# Shaping a minibinder against a Tdi1 immunity protein

The target, a T6SS immunity protein Tdi1 domain-containing protein from Flavobacteriaceae: MNIESFKNKYKNQKKLIDQKSAELTTPIKEINELFEQFGGFSFEKGIFRIHNFETSKKWTEIICETFPKYTNRIIVFGFDWIGRQYAKDINENFTYLFDIATGEDFILEQHISEFFNVDLIEYADETLDITGFKSWNSKNIELKFNEVVAYKVPLWLGGKDDPSNYEIFDAEVNWEINRQLMNK

The starting binder, 66 residues long: TLAEYLEENYDYRELEIVEQERDKDEDGNTVYIVTFRRPVPGGASEVYVFRLTRDSVELLDSYLER

Structure prediction before any mutation:
């Protein structure tokens, strides 16, 4: 898969985690190539992160537990600074977006190469809220691989969608808290 | 779920997450320890500490803090 436009735009690239097992693969060739090149990488201090084979397996299970209709249909490949998870359909040319803060799942109707080469390039601010990240991150903090920015008061509990309500959380803890709250 | 617990036992609005921890139980299952806090009139804050798993919610502690 060719993602040269992405590599040229997102130049601050750091591998933050390694995987312990070298034997993992996915049924998706493009995902395997992506993880071989960029597995465990963070881009632009955490605006976007690419899973490795191990974190992808864990997060695919988490997403499918949250949204059971995707069981055996998707591979989670990345996530953004506000904790949304991105997946490819195993069989179809769709990319999915999952937002636990609102409980929403979206079909982006983009092939994964178009996600990286169009959505993250031409529509980067609309997709990732780069302006919001820069405004929030005035102290230039580098997010750890497992860290996301989320709501101190969850939206499910009446929190506001506003920077005064932002905080750094462990991505998995934030997901589980909101998963348990979204049925209010 | 946490939502069901909060509706049955507490006014759940505006609870702020102030502490979080990921841990393992005796059997190796993932557990989450989460602390919520909310100011109340008079300058104190209510604090609630929960232990969450995929299948359960348990209140570990609740108290007023100044």
């Amino acid at each position: 898969m060719n993602i040269e436009s992405f590599k040229n735009k997102y130049k601050n690239q750091k591998k933050l985690i390694d995987q312990k097992s070298a034997e993992l693969t996915t049924p998706i060739k493009e995902i395997n190539e992506l993880f071989e090149q960029f597995g465990g990488f963070s881009f632009e201090k955490g605006i976007f992160r690419i899973h490795n084979f191990e974190t992808s397996k864990k997060w695919t299970e988490i997403i499918c537990e949250t949204f059971p209709k995707y069981t055996n249909r998707i591979i989670v490949f990345g996530f953004d600074w506000i904790g949304r998870q991105y997946a490819k359909d195993i069989n179809e040319n769709f990319t999915y977006l999952f937002d636990i803060a609102t409980g929403e799942d979206f079909i982006l109707e983009q092939h994964i190469s178009e996600f990286f080469n169009v959505d993250l390039i031409e529509y980067a601010d609309e997709t990732l809220d780069i302006t919001g990240f820069k405004s929030w991150n005035s102290k230039n903090i580098e997010l750890k691989f497992n860290e996301v920015v989320a709501y101190k008061v969850p939206l499910w509990l009446g929190g506001k969608d506003d920077p005064s309500n932002y905080e750094i959380f462990d991505a998995e803890v934030n997901w589980e808290i909101n998963r348990q709250l979204m049925n209010k | 779920t946490l939502a069901e617990y909060l509706e049955e036992n507490y006014d759940y609005r505006e609870l702020e997450i102030v502490e979080q921890e990921r841990d393992k139980d005796e059997d190796g299952n993932t557990v989450y320890i989460v602390t919520f806090r909310r100011p109340v009139p008079g300058g104190a804050s209510e604090v609630y500490v929960f232990r969450l798993t995929r299948d359960s919610v348990e209140l570990l502690d609740s108290y007023l803090e100044r």

The site combines a target loop (K152 to G158), a short strand (I168 to D170) and a helix running from E172 past L181. The binder meets it with its first helix, the following loop and three strands.

None of these binders has been made or assayed, so every structure and outcome is a computed prediction. Each mutant is built on, and compared with, the best design so far, called the working design.

## The strands and the loop leading into them

Q: What do the binder edits Q20Y and Y32F do?

A: The mutant ranks higher and becomes the working design. Y20 keeps the glutamine's contact with target F169 and hydrogen bond to the D170 backbone, while its ring also covers D170 and V173. F32 gives up a hydrogen bond to target E172 but still lies against E172, V173 and E176. Broader coverage around V173 may help, though neither edit is tested alone.

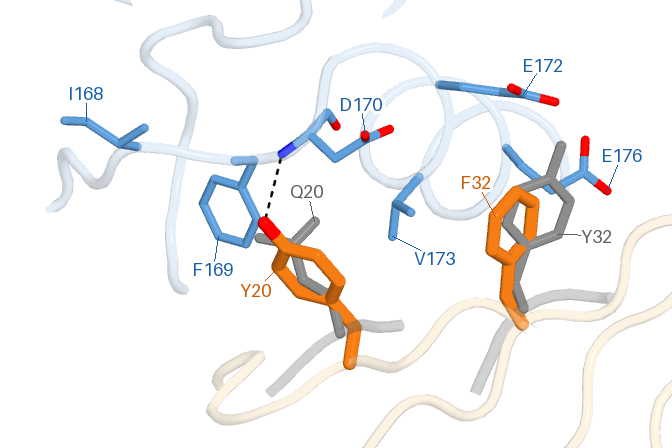
Q20Y and Y32F, with old side chains in gray, new ones in orange, and target residues including F169, E172 and V173 in blue. Only one of the repeated predictions is pictured each time, with dashes for its possible hydrogen bonds; only those that persist from model to model count as bonds in the text.

Q: How do E14D and R22K fare?

A: This pair ranks higher, and both edits carry forward. Binder position 14 bonds to target L157 backbone to backbone, which the shorter aspartate preserves. K22 retains the arginine's salt bridges to target D170 and E172, still near the like-charged K58, and shifts from leaning on E172 to V173. Such similar contacts leave the gain largely unexplained.

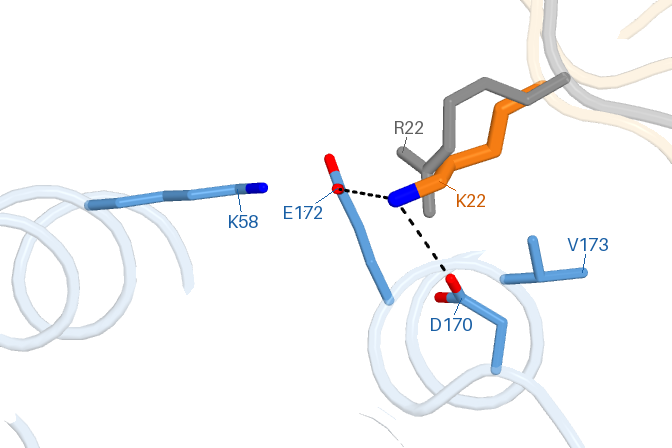
R22K beside target K58, D170, E172 and V173.

Q: What happens with Y12F and E16P?

A: The mutant ranks far lower. Binder Y12 rests against target K184, whereas F12 only grazes L157. P16 still meets target K152 and V153, but binder L2 and A3 each lose an interaction with target Q180. Proline lacks a backbone NH and fits strands poorly, so it may disturb the binder's seating.

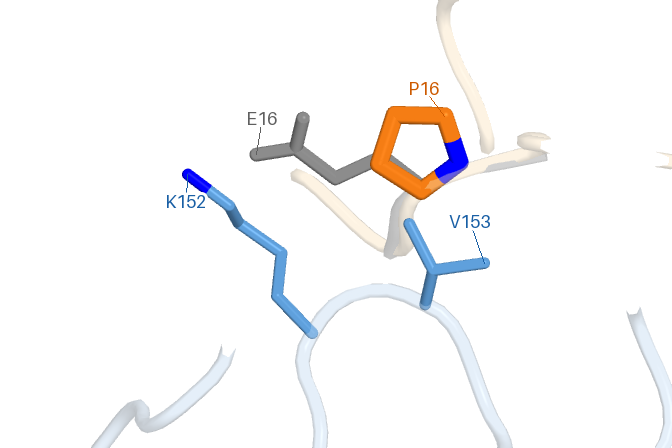
E16P next to target K152 and V153.

Q: And Y12F with F32L?

A: The ranking is about level, so the working design stays. F12 trades target K184 for L157. L32 keeps target V173 and E176 but no longer reaches E172, and binder K22 loses its salt bridge to D170. With Y12F tolerated here, E16P looks the likelier cause of the previous drop.

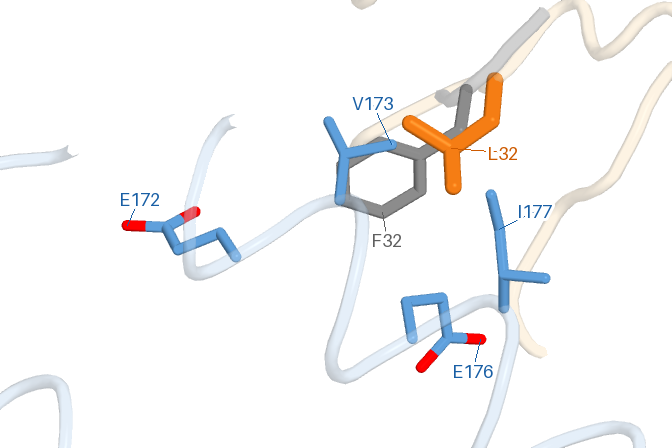
F32L with target E172, V173, E176 and I177.

Q: What comes of Y10M, R13E and D14N?

A: Together they rank higher, and all three enter the working design. Binder position 10 has no lasting hold on the target either way, position 13 still skims target L157 and G158, and N14 keeps the backbone bond to L157. The contacts do not explain the improvement.

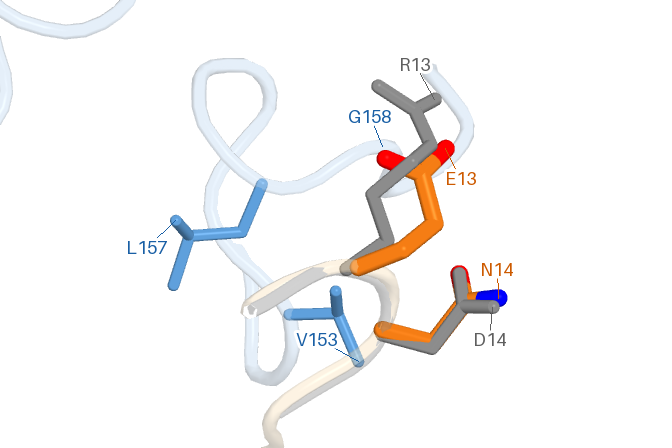
D14N and R13E near target V153, L157 and G158.

## Around target L157 and I177

Q: What is the effect of L6F, Y12K and I17V?

A: The ranking hardly moves, and the edits are left behind. Binder F6 settles against target L157 and L181, which leucine only brushed. K12 takes the tyrosine's place against L157, and V17 keeps the isoleucine's backbone bond to target K152 and contacts with P154, F169 and I177. The extra bulk at position 6 brings no net gain in this combination.

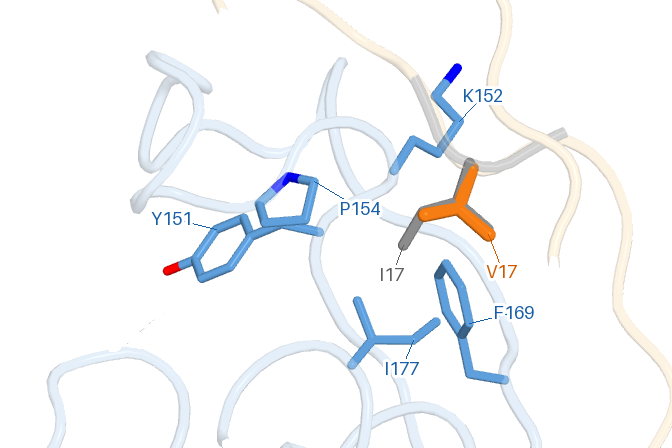
I17V among target K152, P154, F169 and I177.

Q: Where do Y12R and L15D leave the binder?

A: They rank far lower. Binder R12 only skims target V153 and L157, where tyrosine sat firmly on L157. Position 15 remains marginal to the target loop, yet binder L2 and A3 lose their hydrogen bonds to target Q180. Replacing two uncharged residues with charged ones may unsettle the binder's own packing.

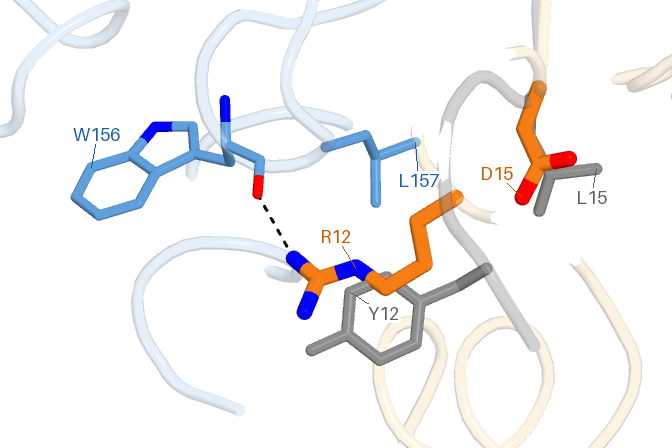
Y12R and L15D beside target W156 and L157.

Q: How about L15M, Y20W and L52D?

A: This mutant lands far below the working design. Binder M15 touches the target as lightly as leucine did. W20 reaches target I168 but loses the tyrosine's hydrogen bond to the D170 backbone. Where L52 brushed target I177 and Q180, D52 hydrogen-bonds to Q180 but sits near the like-charged E176. Binder A3 also loses its bond to Q180. Repulsion and missing bonds could both contribute.

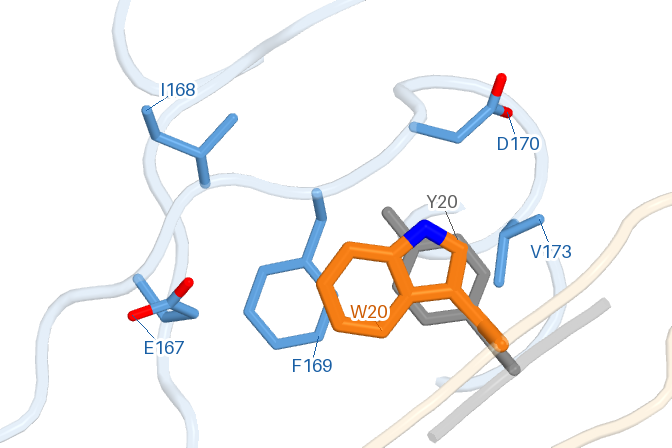
Y20W with target I168, F169, D170 and V173.

## The first helix

Q: What follows from A3H and L15V?

A: The pair ranks far lower. Binder H3 stays against target L181 and hydrogen-bonds to its backbone, but alanine's backbone bond to Q180 is gone. V15 makes firmer contact with target L157 than leucine did. Histidine may be too large for the helix to sit closely, or valine may suit the binder's fold poorly.

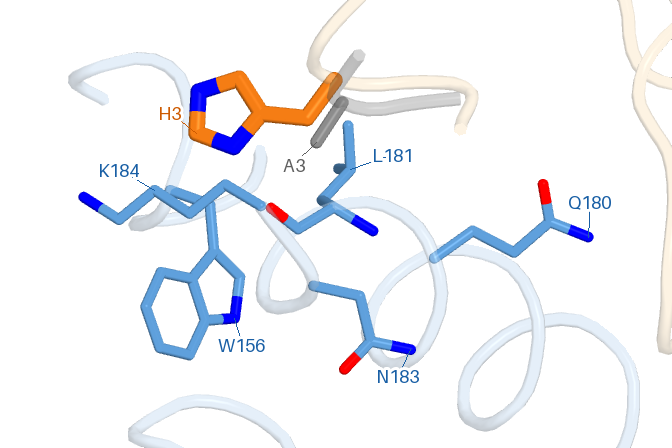
A3H near target Q180, L181 and K184.

Q: What do T1S and L6M bring?

A: The result ranks higher and is the new working design. Binder S1, like threonine, only grazes target Q180. M6 rests on target L157, whereas leucine brushed L157 and L181. A flexible, nonpolar methionine plausibly fits this spot, but F6 also reached L157 without a net gain, so contact alone may not be the reason.

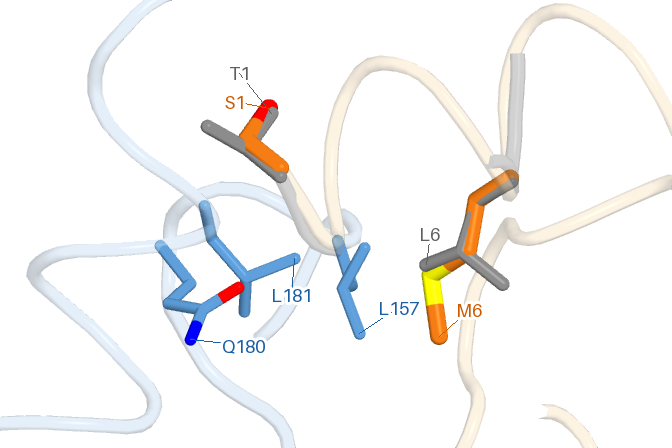
L6M and T1S with target L157, Q180 and L181.

## The strands facing the target loop and helix

Q: How does the design respond to I17M and L52I?

A: It ranks lower. Binder M17 keeps the backbone bond to target K152 and contacts with F169 and I177, but loses P154. I52, like leucine, has only glancing contact with target I177 and Q180. A branched side chain at 17 may fill its nonpolar niche better, although the edit at 52 could also cost something.

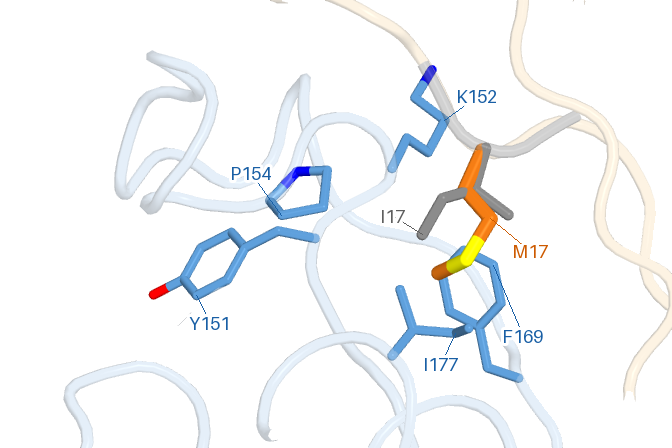
I17M amid target K152, P154, F169 and I177.

Q: What about E16D with L52V?

A: The mutant ranks far lower. Binder D16 keeps the glutamate's contacts with target K152 and V153 and adds a salt bridge to K152. V52 presses more firmly on target Q180, while binder I17 loses I177. The added interactions do not rescue the design, perhaps because aspartate favors strands less than glutamate, or because the fold needs leucine at 52.

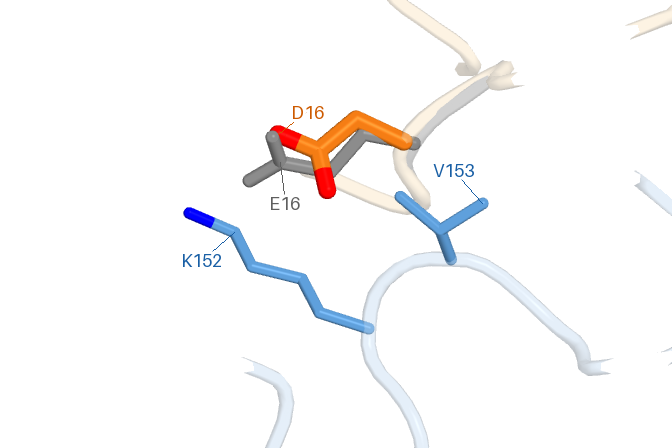
E16D alongside target K152 and V153.

Q: What changes with A3G and F32I?

A: The mutant ranks higher, so both edits are kept. Binder G3 loses alanine's contact with target L181 but preserves the backbone bond to Q180. I32 lets go of target E172 while holding V173 and E176, and binder Y12 gains K184. Isoleucine suits strands and glycine allows a close approach, so either could help.

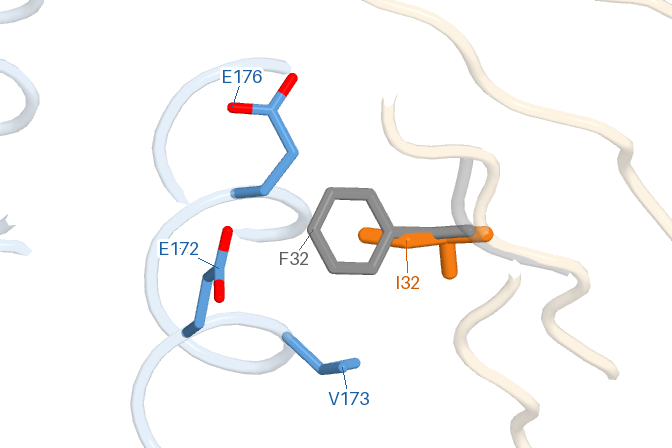
F32I against target E172, V173 and E176.

Q: What is the outcome of I17V and G42D?

A: It ranks about the same, and neither edit is adopted. Binder V17 retains the backbone bond to target K152 and contacts with P154 and F169, but falls short of I177. Position 42 has no consistent target partner before or after. Valine again seems tolerable at 17, perhaps because it still reaches P154, unlike methionine.

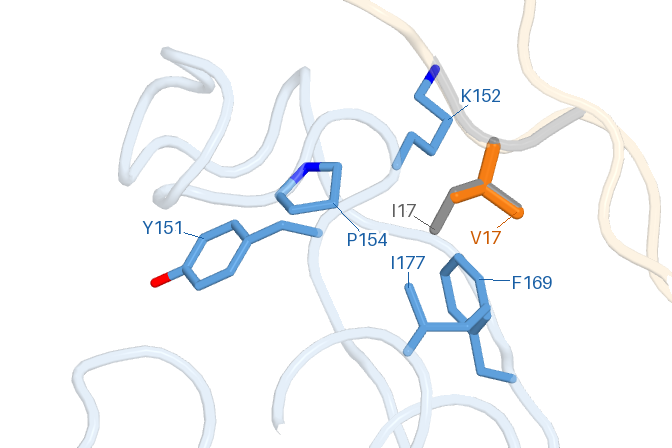
I17V with target K152, P154, F169 and I177.

Q: What happens when Y20Q and I32Y restore two starting residues?

A: The design ranks lower. Binder Q20 keeps target F169, V173 and the hydrogen bond to the D170 backbone, but loses the ring's packing against D170. Y32 regains its hydrogen bond to target E172, and binder K22 shifts from V173 to E172. This echoes the first mutant and suggests that coverage here matters more than the extra hydrogen bond.

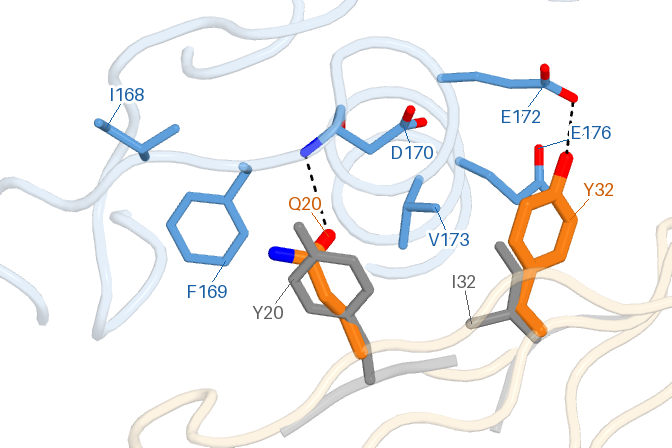
Y20Q and I32Y near target F169, D170, E172, V173 and E176.

## Along the target helix

Q: How do L2H and E7W compare with the working design?

A: They rank lower. Binder L2 lies against target Q180 and L181 and bonds to Q180 through its backbone, while H2 holds none of this. W7 covers target Q180, L181 and K184, where glutamate only brushed K184. Binder G3 loses its Q180 bond and M6 loses L157, suggesting that the tryptophan cannot make up for a displaced helix.

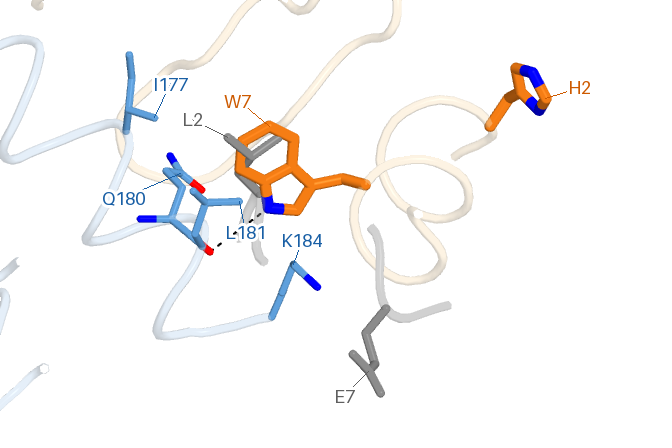
E7W and L2H with target Q180, L181 and K184, the old binder laid onto the new pose.

Q: What do L15N and I32S do?

A: This mutant ranks far lower. Binder N15 stays as peripheral to the target loop as leucine. S32 merely skims target V173, giving up isoleucine's hold on V173 and E176, and binder Y12 loses K184. Serine is probably too small and polar for that patch, though every mutant that replaces L15 has also fallen sharply.

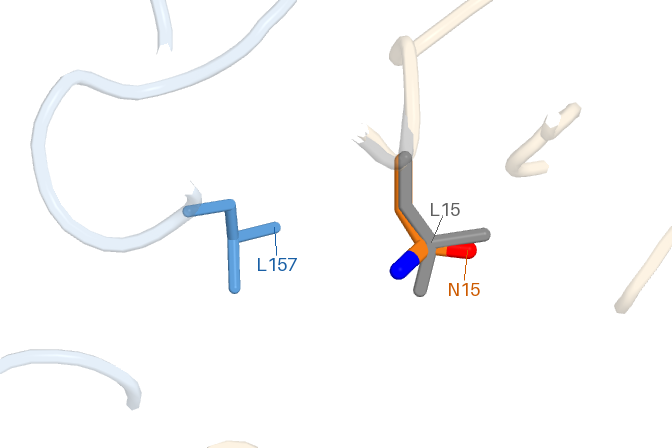
L15N beside target L157.

## What this target wants

The best design overall is the working design reached with A3G and F32I. It ranks far higher than the start, with a confidently predicted interface, and carries T1S, A3G, L6M, Y10M, R13E, E14N, Q20Y, R22K and Y32I.

Its sequence: SLGEYMEENMDYENLEIVEYEKDKDEDGNTVIIVTFRRPVPGGASEVYVFRLTRDSVELLDSYLER

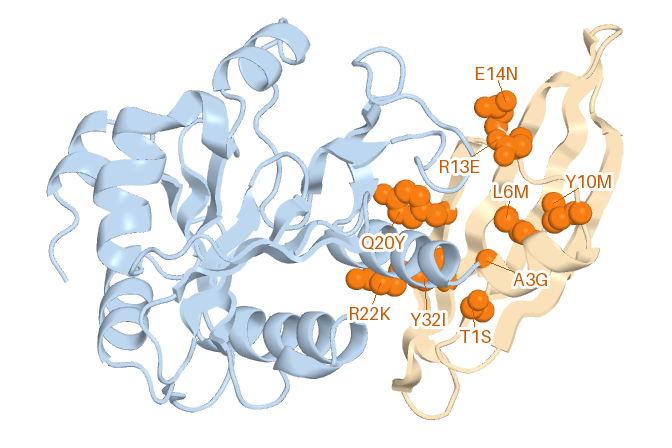
The whole final complex, with the target in pale blue, the binder in pale orange and side chains that differ from the start as orange spheres.

Edits always come in groups, so preferences at single positions are inferences. The predictions favor keeping the binder's backbone hydrogen bonds: from positions 2, 3 and 53 to target Q180, from 14 to L157, and from 17 to K152. Leucine at 2 and a tiny residue at 3 suit the close approach to Q180.

They also favor nonpolar cover. Binder M6, Y12 and F36 surround target L157, isoleucine or valine at 17 meets P154 and F169, and V34 meets I177. Around target V173, the favored pairing is tyrosine at 20 with a sizeable hydrophobic residue at 32. Positive charges at binder 22 and 54 complement target D170 and E172, and E65, respectively.

The predictions argue against proline or aspartate at binder position 16, histidine at 2 or 3, serine at 32, and an acid near target E176. They also favor leaving binder L15 and L52 alone. Both make little target contact, yet every mutant replacing either ranks lower, possibly because they support the fold that presents the interface.